# Shaping a minibinder for a mycobacterial DUF427 protein

The target is a DUF427 domain-containing protein from an unclassified Mycobacterium: MTHGHSGRRPIHIPTDEYPITVNPTGRRVTVRIGDEIIADSANALTLQESNHPAVQYIPLSDVKTDLLARSQTTSYCPFKGDAAYFHVTTAAGRCVADAIWTYEQPFAAVAPIAGHVAFYSDKADISVADA

The starting design is a 73-residue minibinder: PPLRPDPEAERKLRLAEEALQGPPTREVLAELEREGEELAAMVRAARGDEENLSYALSYFRFFLSEYRKRLAR

The binder's third helix lays Tyr55, Ser58, Tyr59, Phe62 and Phe63 across a ring-rich target surface that includes His12, Tyr18, Glu49, His52 and Phe79. Glu17, on the binder's first helix, rests against target Pro10. In the binder's N-terminal loop, Pro1 and Pro2 meet target Tyr85, Trp101 and Tyr120, while Arg4 pairs with target Asp122.

All structures and binding outcomes here are computed predictions, not laboratory measurements. Each mutant is compared with its parent, the best design up to that point.

## Around target His12

How would R14E change the binder's engagement with the target? It is predicted to strengthen engagement, and the mutant becomes the parent. Arg14, on the binder's first helix, only grazes target Thr2, and glutamate there has no lasting partner. The gains lie elsewhere: binder Glu17 forms a hydrogen bond to target His12, and binder Pro2 settles against target Tyr120. Any benefit therefore seems indirect.

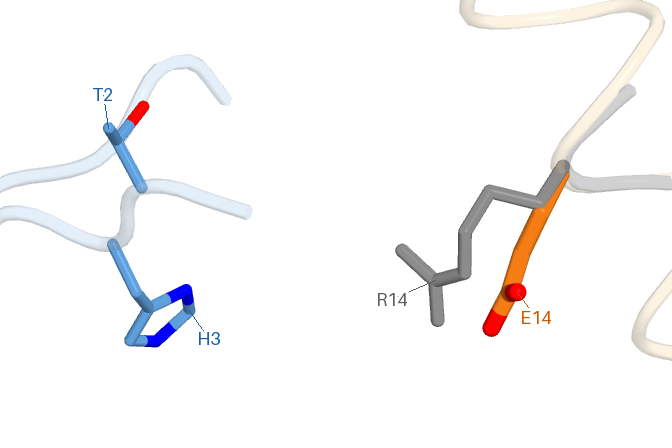
R14E near target Thr2 and His3, with the old side chain gray, the new one orange and target residues blue. Dashes in these pictures mark polar contacts in a single prediction; some don't hold up in repeat predictions, and the text doesn't count them.

With F63V, is binding tightened or loosened? Tightened considerably, according to the prediction, so the substitution is kept. Phe63 on the binder's third helix leans on target His12, which valine hardly reaches. Binder Glu17 now packs against that histidine, suggesting that the smaller side chain makes room. The gain comes even though binder Tyr59 trades its contacts with target Tyr18, Glu49 and Phe79 for Pro78.

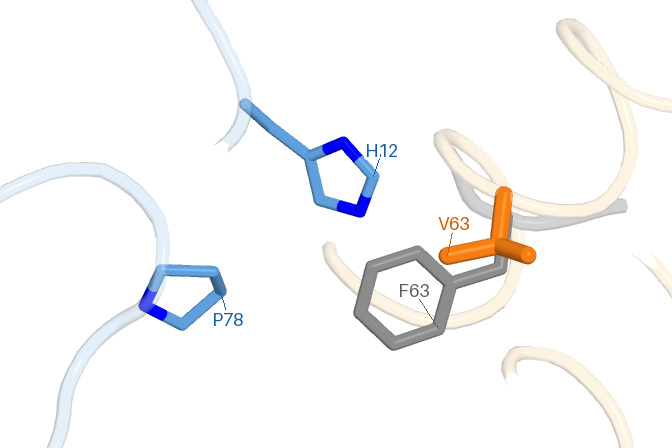
F63V beside target His12 and Pro78.

What is the expected effect of F62Y relative to the parent? Binding is likely impaired, so phenylalanine stays. Binder Phe62 sits among target His12, Thr15, Tyr18 and Phe79; tyrosine keeps the ring partners but loses Thr15. Its added hydroxyl may be hard to accommodate in a snug site.

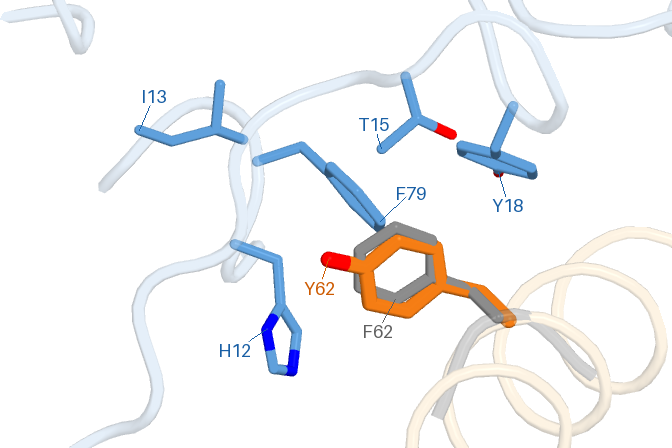
F62Y among target His12, Ile13, Thr15, Tyr18 and Phe79.

Is binding enhanced in the S54P+F62Y mutant? No, predicted binding is greatly diminished. The parent's Ser54, on the third helix, just brushes target His52, but the mutant cannot be placed reliably on the target, so its contacts are unknown. Because F62Y alone costs less, the proline probably adds damage, perhaps by interrupting the helix's backbone hydrogen bonds.

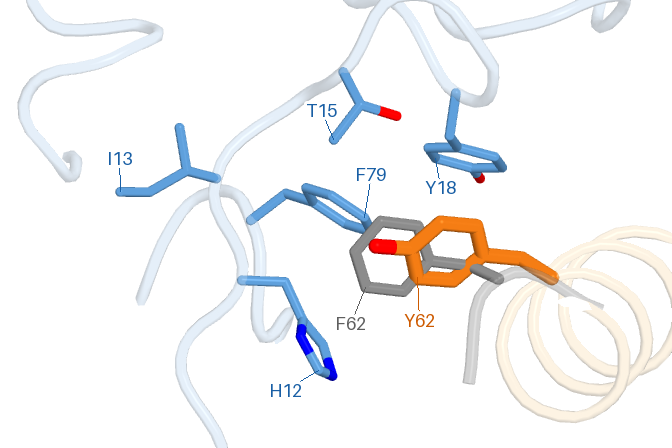
The F62Y substitution of S54P+F62Y, with target His12, Thr15, Tyr18 and Phe79.

## The binder's N-terminal loop

In what direction, if any, would R4I move binding? Computed binding stays about level, and the parent is retained. Isoleucine cannot make binder Arg4's salt bridge with target Asp122 and finds no stable partner. Neighboring Leu3, however, now rests on target Thr73 and Tyr85, while binder Tyr59 shifts from target Pro78 to Tyr18. Either the new packing compensates or the salt bridge contributes little.

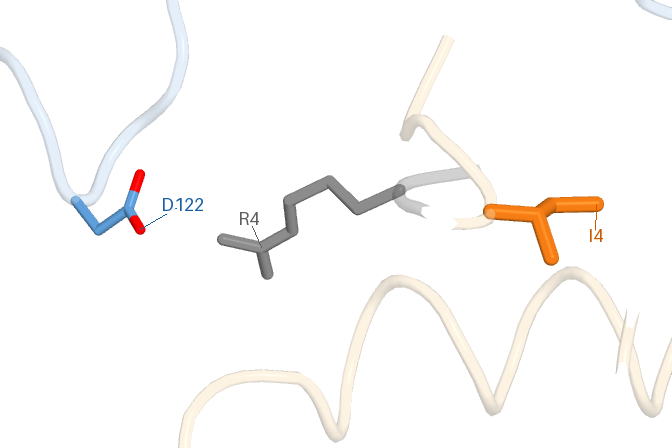
R4I next to target Asp122.

## Facing target His52

Is it true that the Y55D mutant and the parent bind about equally? No, the mutant is predicted to bind far worse. Binder Tyr55 spans target Glu49 and His52, whereas aspartate reaches only His52. Losing a broad ring and bringing a negative charge near Glu49 are both plausible costs. Binder Tyr59 gains some packing, but binder Ser58 loses its packing against target Tyr18, as does binder Glu17 against target His12.

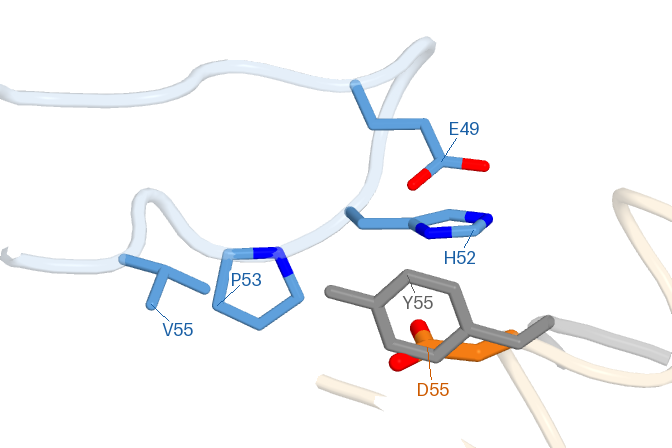
Y55D with target Glu49, His52, Pro53 and Val55.

How would S58T alter engagement with the target? It sharply weakens modelled engagement. Binder Ser58 fits against target Tyr18 and His52 and hydrogen-bonds to the histidine. Threonine touches both but loses the bond, although it too has a hydroxyl. Its extra methyl group may keep that hydroxyl from pointing toward His52.

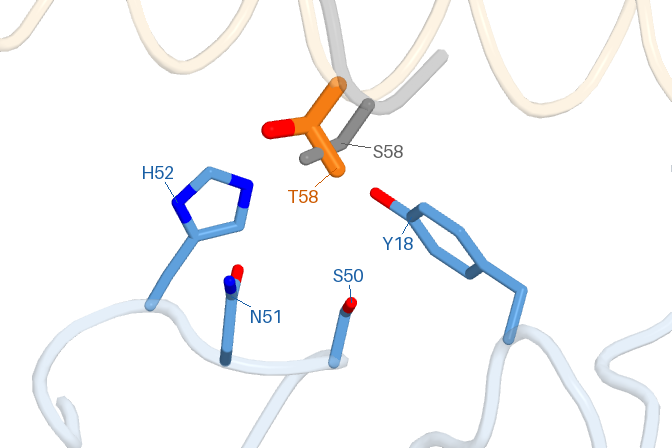
S58T beside target Tyr18, Ser50, Asn51 and His52.

## The binder's first and third helices

Does E17S+E51S tighten or loosen binding? It loosens predicted binding a great deal, leaving no dependable arrangement of the complex. In the parent, binder Glu17 lies against target Pro10 and His12 and hydrogen-bonds to the latter, while binder Glu51 merely skims target Pro53. Losing Glu17's reach is a tempting explanation, but serine also supports helices less well than glutamate, and neither substitution is tested alone.

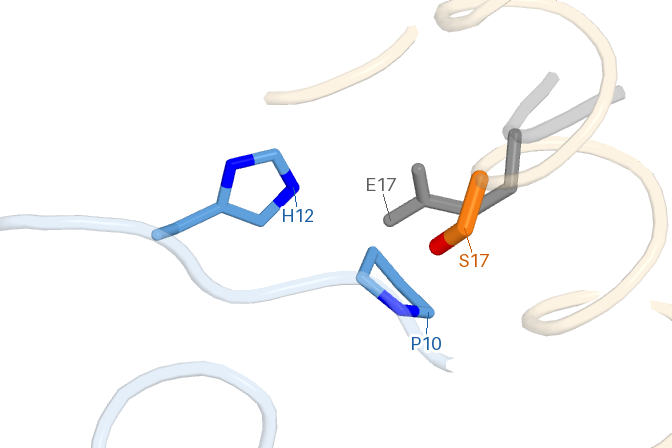
The E17S substitution of E17S+E51S, with target Pro10 and His12.

How is E14D expected to compare with the parent? Binding is likely comparable, and glutamate stays. Binder Glu14 at most grazes target His5, and aspartate makes similarly faint contact with target Met1, Thr2 and His5. With so little packing at stake, side-chain length apparently matters little here.

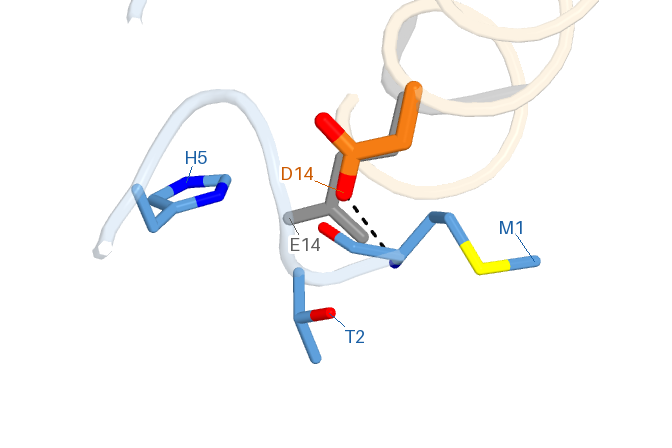
E14D near target Met1, Thr2 and His5.

Does A56Y+R70M enhance binding? Yes, predicted binding is enhanced, and both substitutions pass into the new parent. Neither third-helix position holds a contact with the target, before or after. Binder Tyr59, however, leaves target Pro78, packs against Tyr18 and Cys77, and regains its hydrogen bond to Glu49. The pair may change how the helix presents Tyr59, though their separate contributions are unknown.

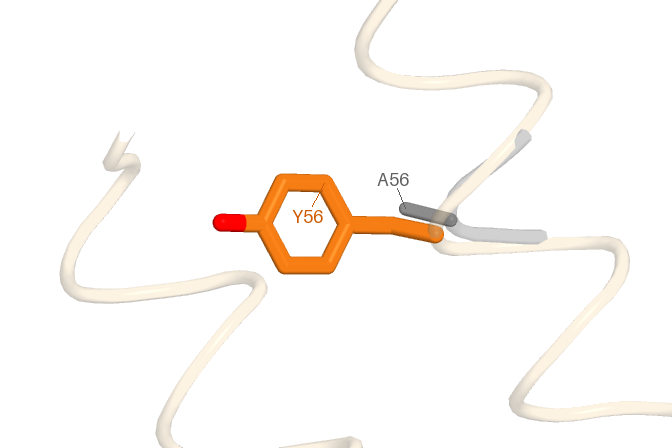
The A56Y substitution of A56Y+R70M, with no target residue close enough to draw.

Which way, if any, would S58Q move binding? Downward, the prediction says. Glutamine still touches target His52 but gives up serine's hydrogen bond to it and the packing against target Tyr18. Binder Tyr55 also slips off target Glu49. As with threonine, a polar group alone seems insufficient without serine's compact geometry.

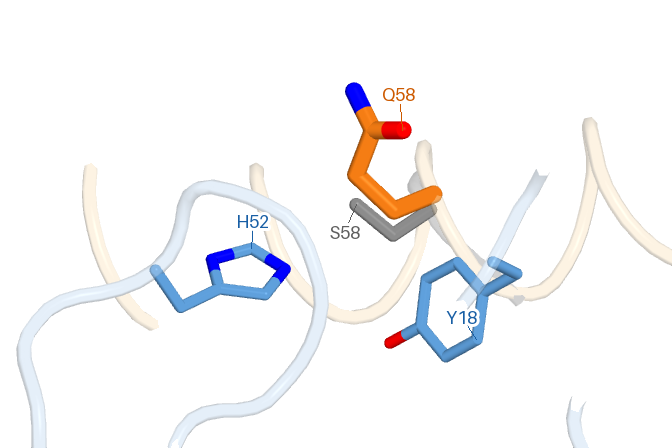
S58Q with target Tyr18 and His52.

Do the V63Y mutant and the parent bind about equally? No, the mutant is expected to bind much worse. In this parent Val63 rests on target His12, and tyrosine does too. But binder Glu17 loses both its packing and its hydrogen bond with His12, and binder Tyr59 loses target Cys77, although binder Pro2 gains a backbone hydrogen bond to target Tyr120. Together with F63V, this suggests that an aromatic ring at position 63 crowds Glu17 away from the histidine.

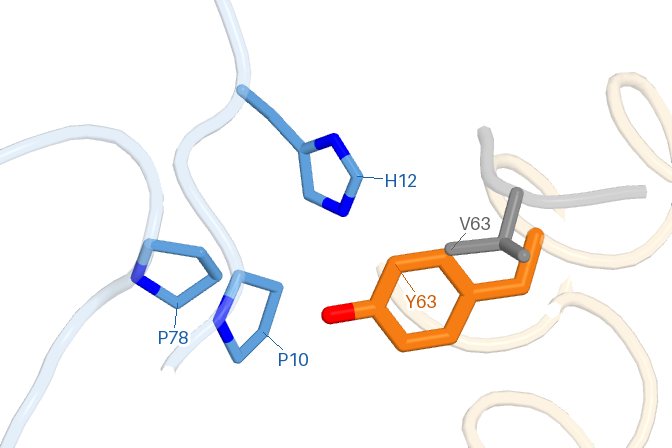
V63Y among target Pro10, His12 and Pro78.

## The binder's first and second helices

How would E14R change engagement? It leaves predicted engagement essentially unchanged, so the parent keeps Glu14. Neither side chain holds on to the target. This reverses the earlier R14E without undoing its gain, which suggests that the benefit depends on the rest of the sequence. The contacts do not explain the difference.

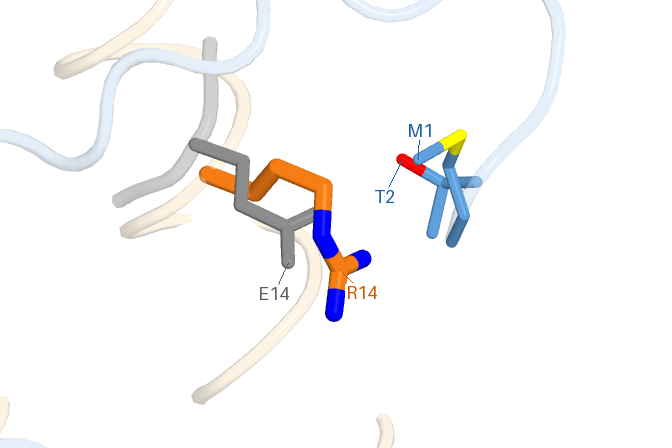
E14R near target Met1 and Thr2.

With E10H, is binding tighter or looser? Seemingly neither in the model, and the parent stands. Neither glutamate nor histidine at this first-helix position has a persistent target partner, so removing the charge presumably disturbs little.

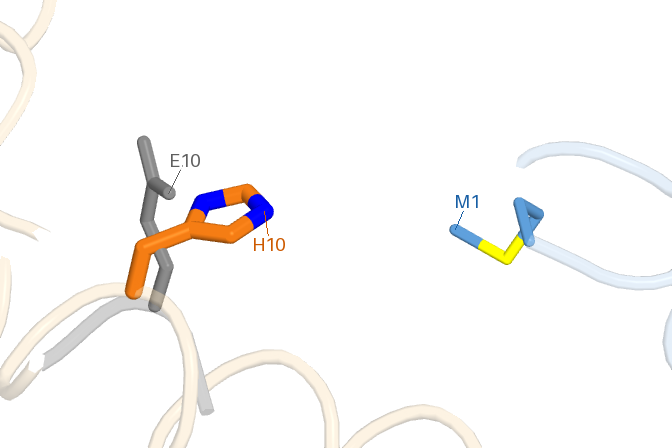
E10H near target Met1.

What is the expected outcome of E18L? Binding is likely similar to the parent's, and the substitution is not kept. Although it adjoins binder Glu17, position 18 makes no sustained target contact in either form. A hydrophobic side chain generally needs a surface to bury against before it helps.

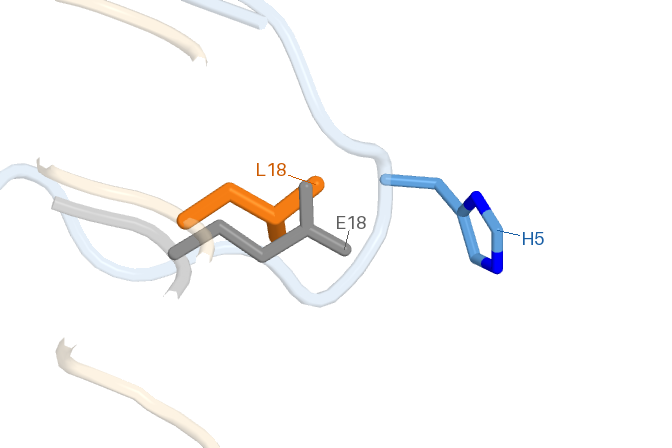
E18L near target His5.

Is binding enhanced by V28M? No, computed binding is essentially unaltered, and valine stays. The position lies on the binder's second helix, away from the interface, and the longer methionine does not engage the target either.

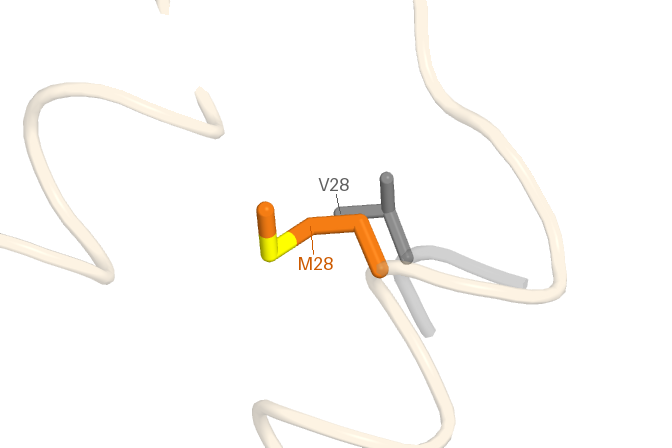
V28M, with no target residue close enough to draw.

## The interface as a whole

The best design carries R14E+A56Y+F63V+R70M and is predicted to bind far better than the start, with a confidently modelled interface: PPLRPDPEAERKLELAEEALQGPPTREVLAELEREGEELAAMVRAARGDEENLSYYLSYFRFVLSEYRKMLAR

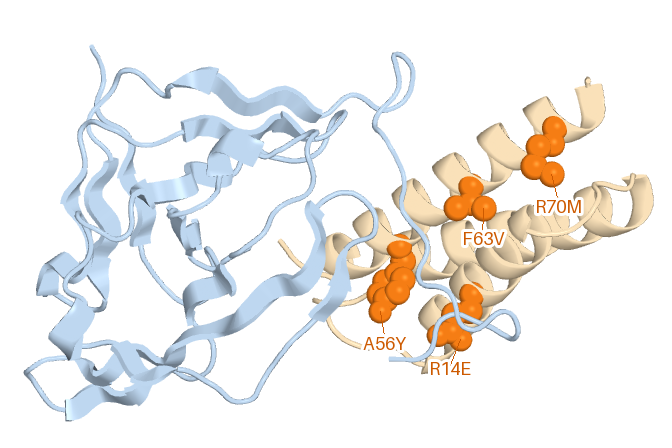
The final complex, with the target pale blue, the binder pale orange and side chains that differ from the start as orange spheres.

The predictions favor a binder helix that presents aromatic side chains at particular positions: Tyr55 against target Glu49 and His52, and Phe62 among target His12, Thr15, Tyr18 and Phe79. Binder Tyr59 adds packing and a hydrogen bond to target Glu49, while binder Pro1 and Pro2 cover the aromatic patch around target Trp101. Those three residues are never substituted, so their importance is inferred from contacts alone.

Beside the rings, the predictions favor small side chains: serine at binder position 58 to hydrogen-bond with target His52, and valine at 63, which appears to leave room for binder Glu17 on target His12. Binder Tyr56 and Met70 are favored as a pair, apparently indirectly, while positions 4, 10, 14, 18 and 28 show some tolerance.

In the binder, the predictions argue against an aromatic ring at 63, aspartate at 55, threonine or glutamine at 58, tyrosine at 62 (especially with proline at 54), and serines at both 17 and 51.